Scientist: The target is a type II toxin-antitoxin system RelE/ParE family toxin from unclassified Candidatus Bathyarchaeota: MNRKYRIEFTPRFRRRFKALSRDVQVRILRKVKLLQDDPYLGKPLRGEWRGIYSLRIGNFRVLYQLKDDCVFLLTVAHRKRIYQRQS

The starting nanobody, numbered sequentially along its chain, is: QVQLVESGGGLVQAGGSLRLSCAASGRTISTYTVGWFRRAPGKEREFVATIAGGGVSTFYTDSVKGRFTISRDHAKNTVSLQMNSLRPEDTAVYYCAASGFNFDLTEEEFYNYWGQGTRVTVSA

A model of the two together, with the target as the first chain:
């Protein structure tokens, strides 16, 4: 096992995360915890989103980026909303 | 990468006070969330208090609110738990834990680094 990455809640992510139900919050945290060991689990995005990854948690998506030893959680939204904004 | 050592446990009479300390080495933990958990004899480990990384946001389990205070000393790279008005029900092994998250988490599964624990006994 290599190093463990830190997980940084950005202000936008924190606000949207707090608006989710508790059970969705826990499901997201469990999946995000896996990024501490393997930050490349999410799908790399292309084009104007280059350098950003998308992690799937059921019908939700978490967008994040990597910098040094940290995973910056950028936002979370339902897959229909997050993909429409990407396109 | 982060090593945690608790200290300050001991035997105290009900109504008394203790101050637990969690010293970190290997890395500065100022951006890490730090929590205290406890395991009473015959019970599962439970959440006590947490202080979020990168700030001063704190959260306490209901049974310790108003009696326990968690605080951070960035210069000493430590987190402390001041325990006042102790009750026999507070008797437990107290564990310090740190998370790479910067959110005040209450679930132990999100904490990556754990100390060995320090025993607190509160006599009637």
């Amino acid at each position: 096992m290599n190093r463990k990455y830190r997980i940084e809640f950005t202000p936008r992510f924190r606000r949207r995360f707090k608006a989710l139900s508790r059970d969705v919050q826990v499901r997201i945290l469990r999946k995000v915890k896996l990024l501490q060991d393997d930050p490349y689990l999410g799908k790399p995005l292309r084009g104007e989103w280059r350098g950003i990854y998308s992690l799937r948690i059921g019908n939700f998506r978490v967008l994040y980026q990597l910098k040094d030893d940290c995973v910056f959680l950028l936002t979370v939204a339902h897959r229909k909303r997050i993909y429409q904004r990407q396109s | 990468q982060v090593q945690l050592v608790e200290s300050g446990g001991g035997l105290v009479q009900a109504g008394g006070s203790l101050r637990l300390s969690c010293a970190a080495s290997g890395r500065t933990i100022s951006t890490y969330t730090v929590g205290w958990f406890r395991r009473a004899p015959g019970k599962e480990r439970e959440f006590v208090a947490t202080i979020a990384g990168g700030g001063v946001s704190t959260f306490y389990t209901d049974s310790v609110k108003g009696r326990f205070t968690i605080s951070r000393d960035h210069a000493k790279n430590t987190v402390s738990l001041q325990m006042n008005s102790l009750r026999p029900e507070d008797t437990a092994v107290y564990y310090c834990a740190a998370s790479g998250f910067n959110f005040d988490l209450t679930e132990e599964e999100f904490y990556n680094y754990w100390g060995q624990g320090t025993r607190v006994t509160v006599s009637a």

All structures and binding outcomes here are computed, not measured.

Is changing the binder's leucine 105 to glutamate, in CDR3, harmful or helpful?

Colleague: Harmful, the predictions suggest. Leu105 only grazes target Leu29, yet with glutamate the binder has no reliable placement. A charge may be unwelcome beside that hydrophobic side chain. Leucine stays.

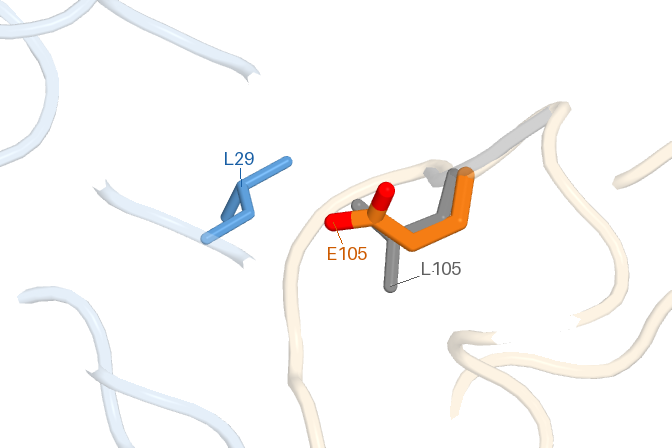
Leucine 105 to glutamate beside target Leu29, with the old side chain gray, the new one orange and target residues blue. Each close-up shows one of several predicted models, with close polar atoms joined by dashes; a bond that most other predictions lack is treated as absent in the text.

Scientist: Which better describes the candidate with phenylalanine 101 to threonine and asparagine 102 to tryptophan: a stronger binder than the start, or a weaker one?

Colleague: A far weaker one, as modelled, so both changes are dropped. Binder Phe101 lies against target Ile7, Phe9, Leu29, Val32, Lys33 and Gln36, while binder Asn102 hydrogen-bonds with target Ile7, Glu8, Phe9 and Arg14. The candidate has no convincing pose. Lost hydrophobic bulk or disrupted hydrogen bonding could each be responsible.

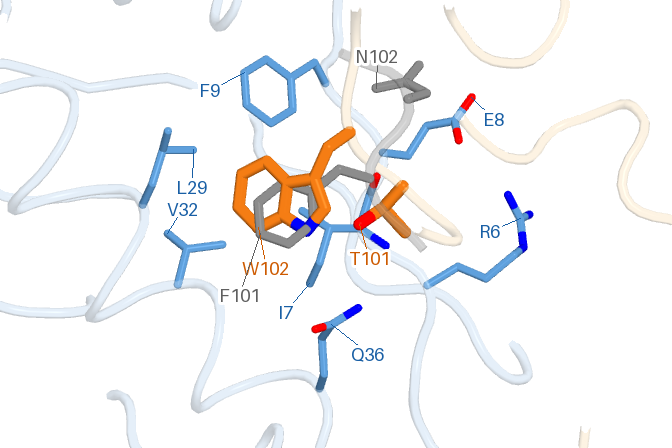
Phenylalanine 101 to threonine and asparagine 102 to tryptophan, overlaid on the earlier pose near target Ile7, Glu8 and Phe9.

Scientist: Does the binder lose or gain affinity with tyrosine 32 to glutamate, glycine 100 to tyrosine and threonine 106 to glutamine?

Colleague: Neither gain nor loss is predicted, so the start stands. Binder Tyr100 keeps the backbone hydrogen bond to target Ile7 and adds packing against target Lys4 and Gln36. However, binder position 32 leaves target Arg6, binder Phe101 leaves target Gln36, and binder Arg27 loses its salt bridge to target Asp69. Position 106 makes no lasting contact either way. Gains and losses may cancel.

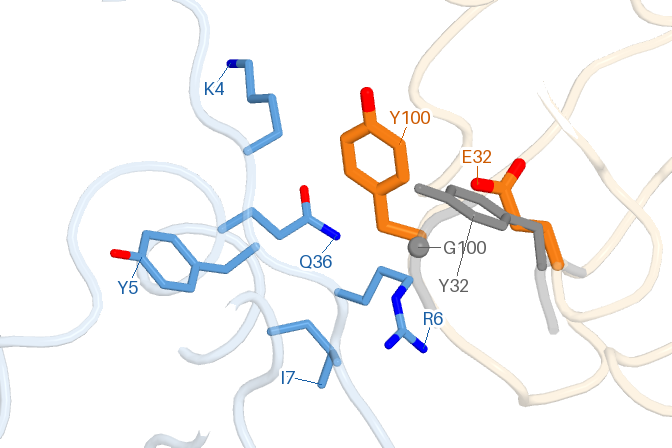
Glycine 100 to tyrosine and tyrosine 32 to glutamate, with target Lys4, Arg6, Ile7 and Gln36.

Scientist: Is glutamate 109 to phenylalanine, together with phenylalanine 110 to valine, harmful or helpful?

Colleague: Neither, going by the predictions, and the pair is not kept. Binder position 109 trades a salt bridge to target Arg30 and a backbone hydrogen bond to target Lys33 for wider packing across the helix at Val26, Leu29 and Arg30. The smaller binder Val110 retains target Leu29 but loses Arg30. The new ring plausibly compensates for the one removed.

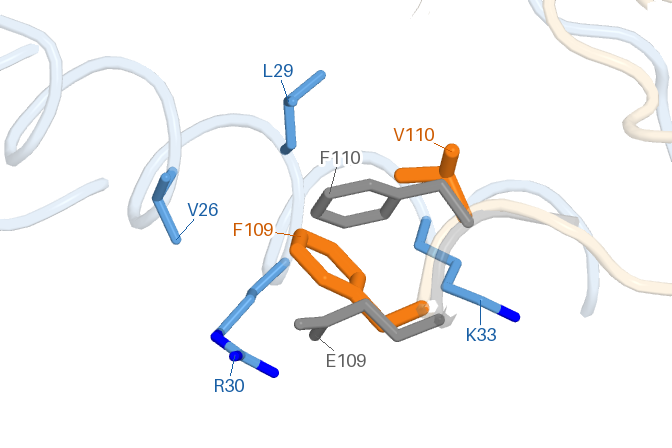
Glutamate 109 to phenylalanine and phenylalanine 110 to valine, with target Val26, Leu29, Arg30 and Lys33.

Scientist: Does phenylalanine 110 to tyrosine alone make a stronger binder or a weaker one?

Colleague: A weaker one in the model, so phenylalanine stays. Binder Phe110 rests on target Leu29 and Arg30, whereas the tyrosine candidate cannot be placed with confidence. The added hydroxyl may be hard to accommodate there.

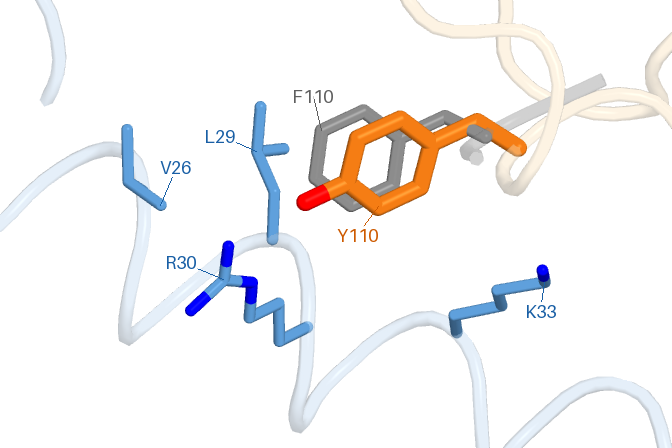
Phenylalanine 110 to tyrosine, near target Leu29 and Arg30.

Scientist: Can you tell me whether affinity is lost or gained with glutamate 109 to glutamine, phenylalanine 110 to aspartate and asparagine 112 to leucine?

Colleague: Predicted affinity falls sharply, and none is kept. No dependable pose emerges. The changes remove the charge that pairs with target Arg30, the ring that covers target Leu29, and the amide of binder Asn112, which hydrogen-bonds to target Gln36. Their separate costs are unknown.

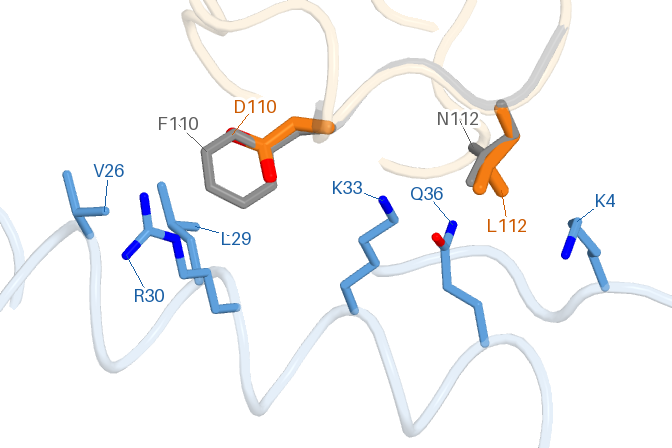
Phenylalanine 110 to aspartate and asparagine 112 to leucine, overlaid on the earlier pose near target Leu29, Arg30 and Gln36.

Scientist: Are serine 57 to asparagine, in CDR2, and glycine 100 to leucine harmful or helpful?

Colleague: Very helpful, by prediction, and this becomes the best design so far. Binder Leu100 keeps the backbone bond to target Ile7 and now nestles against target Lys4, Arg6 and Gln36, whose side chains have carbon stretches that can suit leucine. Binder Asn57 brushes target Arg14, where serine has no stable contact, and binder Asp104 gains a salt bridge to that arginine. Two contacts go: binder Phe101 with target Gln36, and binder Asn102's hydrogen bond to target Glu8. Leucine's packing is an attractive explanation, but neither change is tested alone.

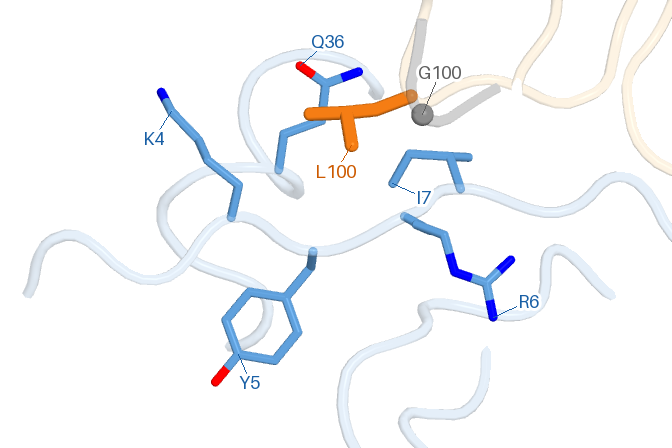
Glycine 100 to leucine, with target Lys4, Arg6, Ile7 and Gln36.

Scientist: On that design, do glycine 54 to arginine, phenylalanine 101 to isoleucine and phenylalanine 103 to tyrosine give a stronger binder or a weaker one?

Colleague: A stronger one, as computed, and all three carry forward. Binder Ile101 holds target Ile7, Phe9 and Lys33 but gives up Leu29 and Val32. Binder Tyr103 holds target Phe9, Arg14 and Phe17 but gives up Lys18. Binder Arg54 has no consistent partner, and binder Asn102 regains its hydrogen bond to target Glu8 while losing one to Phe9. These contacts do not readily explain the gain.

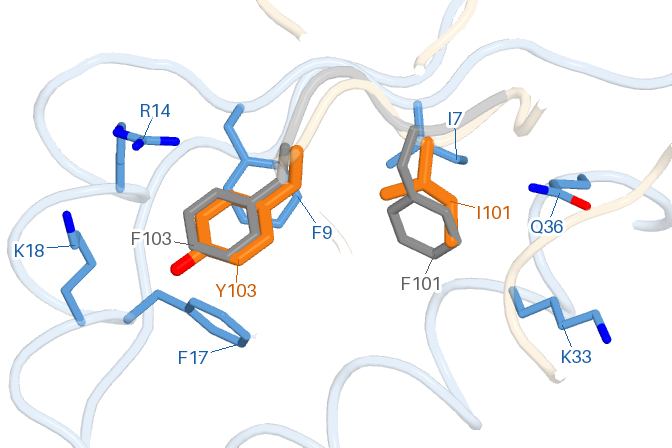
Phenylalanine 101 to isoleucine and phenylalanine 103 to tyrosine, with target Ile7, Phe9, Arg14 and Phe17.

Scientist: Relative to the best design so far, is affinity lost or gained with isoleucine 101 to phenylalanine and glutamate 109 to glycine?

Colleague: A large loss is predicted, so both are discarded. Binder Phe101 recovers its broad packing, but binder Gly109 loses the salt bridge and packing with target Arg30 and only skims Lys33. Since phenylalanine is tolerated at 109 in an earlier pair, lost packing or extra flexibility may matter more than charge. The reversion at 101 may also contribute.

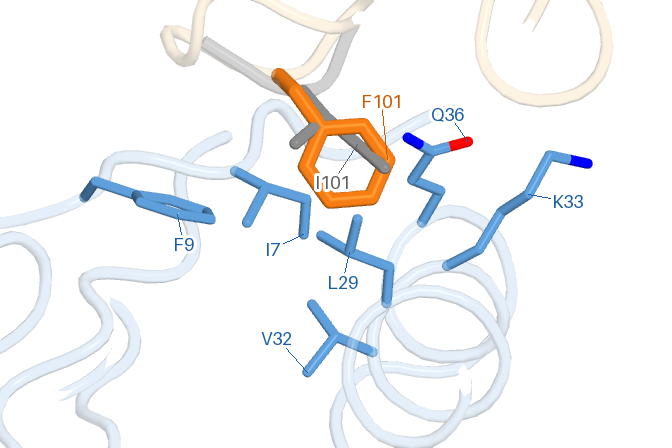
Isoleucine 101 to phenylalanine, with target Ile7, Phe9, Leu29 and Val32.

Scientist: Is tyrosine 103 to phenylalanine, by itself, harmful or helpful?

Colleague: Neither, apparently, in the model, and tyrosine stays. Both rings sit against target Phe9, Arg14 and Phe17, with phenylalanine also reaching Lys18. The hydroxyl seems dispensable, which suggests that the earlier triple change owes its gain to binder position 54, 101 or both.

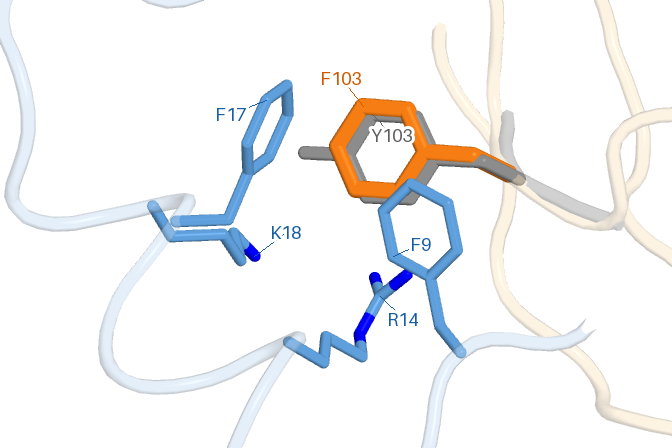
Tyrosine 103 to phenylalanine, with target Phe9, Arg14, Phe17 and Lys18.

Scientist: Which describes the candidate with asparagine 57 to serine, asparagine 102 to glycine and phenylalanine 110 to tyrosine: stronger or weaker?

Colleague: Much weaker, by prediction, and it is set aside. It has no trustworthy pose. Glycine removes the binder side chain that engages target Glu8, and tyrosine at 110 is already unfavorable alone in the starting design. Binder Asn57 has only a light touch on target Arg14 to lose, though its share is not isolated.

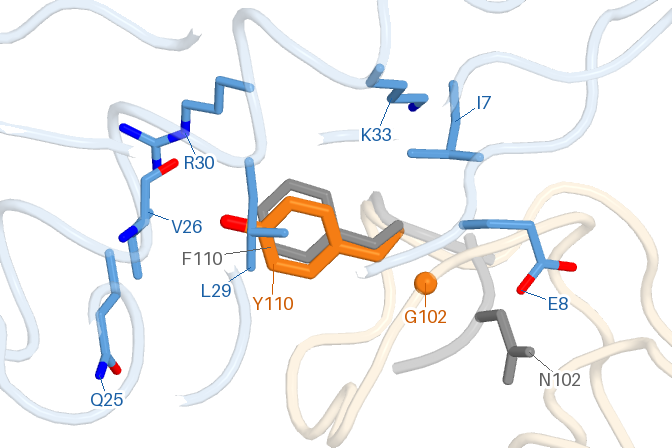
Phenylalanine 110 to tyrosine and asparagine 102 to glycine, overlaid on the earlier pose near target Glu8, Leu29 and Arg30.

Scientist: Does the candidate with arginine 27 to lysine and tyrosine 103 to tryptophan lose or gain affinity?

Colleague: It loses a great deal of predicted affinity and is not kept. Neither residue at binder position 27 holds a target contact here. Binder Trp103 keeps tyrosine's partners and adds target Lys18, but binder Asp104 loses its salt bridge to target Arg14. The larger ring may disturb its neighbor.

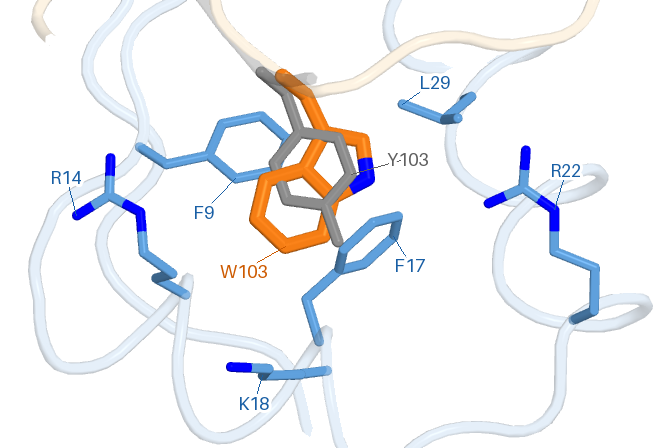
Tyrosine 103 to tryptophan, with target Phe9, Arg14, Phe17 and Lys18.

Scientist: Are isoleucine 101 to histidine and tyrosine 113 to phenylalanine harmful or helpful?

Colleague: Very harmful, the predictions indicate, so neither stays. The binder's placement becomes uncertain. Its Tyr113 only grazes target Lys4, whereas its Ile101 lies against target Ile7, Phe9 and Lys33. Polar histidine on that largely hydrophobic patch is a plausible cause, though the two changes are not separated.

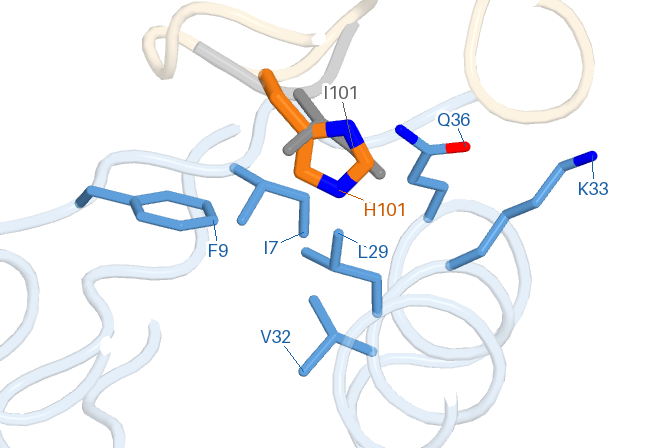
Isoleucine 101 to histidine, with target Ile7, Phe9 and Lys33.

Scientist: And isoleucine 101 to glutamine alone: a stronger binder or a weaker one?

Colleague: A far weaker one, as modelled, so isoleucine stays. Binder Gln101 keeps target Ile7 but loses Phe9 and Lys33. Binder Arg54 gains a salt bridge to target Glu8, and binder Asn102 adds hydrogen bonds to target Phe9 and Arg14, but these apparently cannot replace hydrophobic packing.

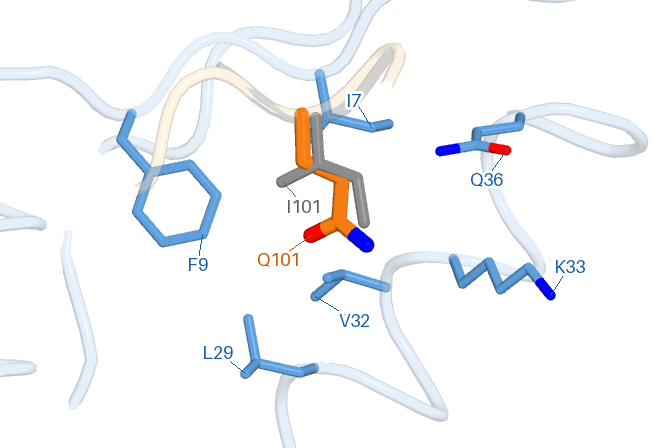
Isoleucine 101 to glutamine, with target Ile7, Phe9 and Lys33.

Scientist: Can you tell me whether asparagine 112 to glutamine loses or gains affinity?

Colleague: Neither gain nor loss is expected, and asparagine stays. Both amides hydrogen-bond to target Gln36, so the extra length seems to matter little.

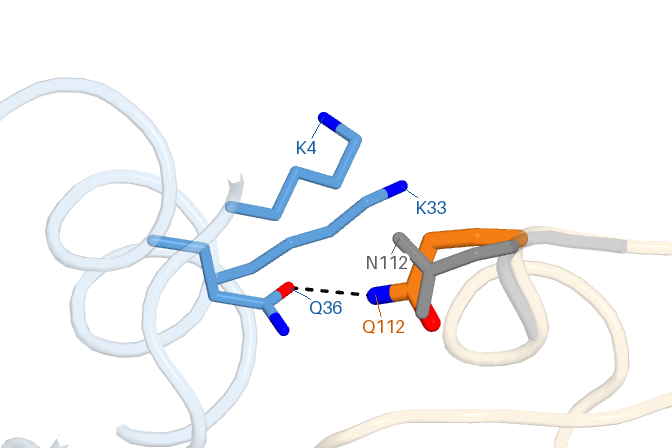
Asparagine 112 to glutamine, with target Lys4, Lys33 and Gln36.

Scientist: Is aspartate 104 to glutamate harmful or helpful?

Colleague: Helpful, according to the predictions, and it is kept. Binder Asp104 forms a salt bridge with target Arg14 only, while glutamate pairs with both Arg14 and Lys18. The extra methylene probably lets the same charge reach both partners on that helix. Binder Asn57 also settles against target Arg14.

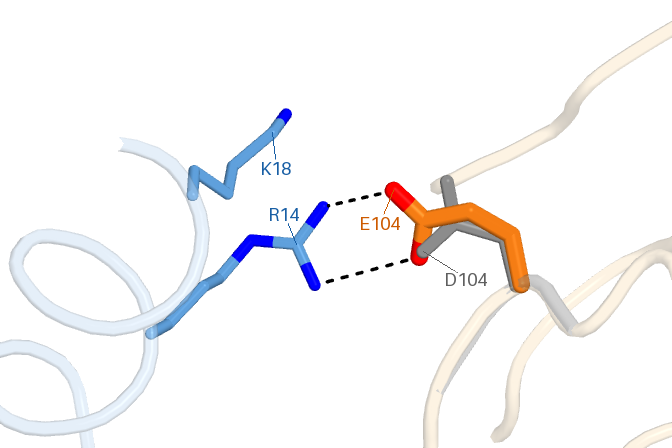
Aspartate 104 to glutamate, with target Arg14 and Lys18.

Scientist: With glutamate 104 to isoleucine, leucine 105 to alanine and phenylalanine 110 to valine, is the binder stronger or weaker than the best design so far?

Colleague: Far weaker, as computed, so none carries forward. No reliable pose is found. Isoleucine cannot form the salt bridges to target Arg14 and Lys18, and two binder side chains covering target Leu29 shrink together. Unlike the earlier Val110 candidate, this one has no ring at 109 that might compensate.

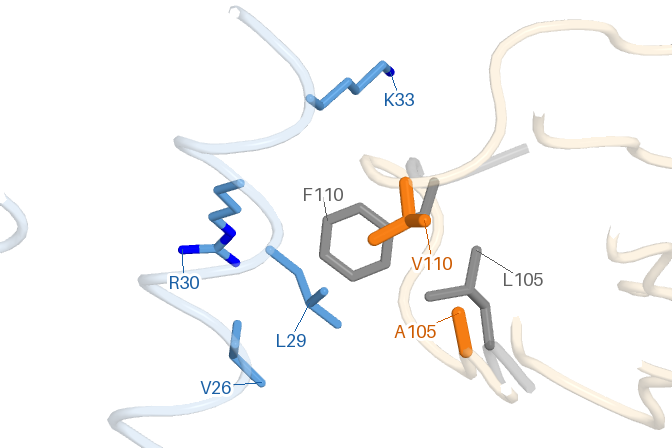
Phenylalanine 110 to valine and leucine 105 to alanine, with target Val26, Leu29 and Arg30.

Scientist: Which design is best overall?

Colleague: The one carrying Arg54, Asn57, Leu100, Ile101, Tyr103 and Glu104. It has a confidently modelled interface and is predicted to bind far better than the start: QVQLVESGGGLVQAGGSLRLSCAASGRTISTYTVGWFRRAPGKEREFVATIAGRGVNTFYTDSVKGRFTISRDHAKNTVSLQMNSLRPEDTAVYYCAASLINYELTEEEFYNYWGQGTRVTVSA

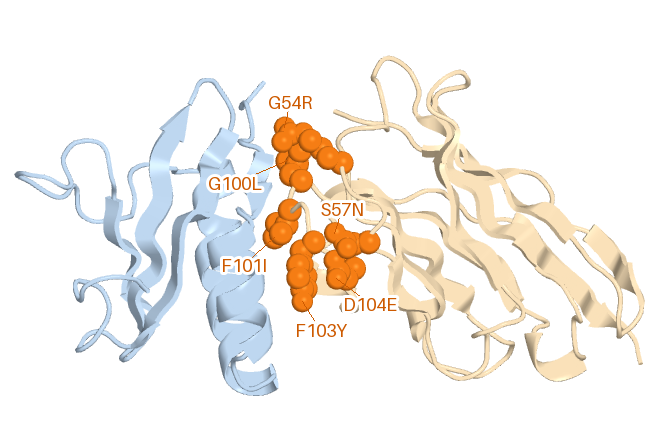
The final complex, with the target pale blue, the binder pale orange and side chains that differ from the start as orange spheres.

Scientist: What does this target want from a binder?

Colleague: The predictions favor a CDR3 that pairs with the target's strand and covers the neighboring helices. Binder positions 100 and 102 make backbone hydrogen bonds to target Ile7. Leucine suits 100, against target Lys4, Arg6 and Gln36, and asparagine suits 102, beside target Glu8. Position 101 favors a hydrophobic residue such as isoleucine on target Ile7 and Phe9, and 103 favors phenylalanine or tyrosine on target Phe9 and Phe17. Binder Leu105 and Phe110 cover target Leu29.

Around that core, the models favor acids facing the basic helices: binder Glu104 with target Arg14 and Lys18, binder Glu109 with target Arg30, and binder Glu107, never varied, with target Arg22. Either amide serves at 112.

They disfavor polar residues at 101, glutamate at 105 and tyrosine at 110. Less certainly, because the changes come in groups, they also argue against tryptophan at 103, glycine at 109, replacing binder Asn102, and stripping the hydrophobic cover from target Leu29.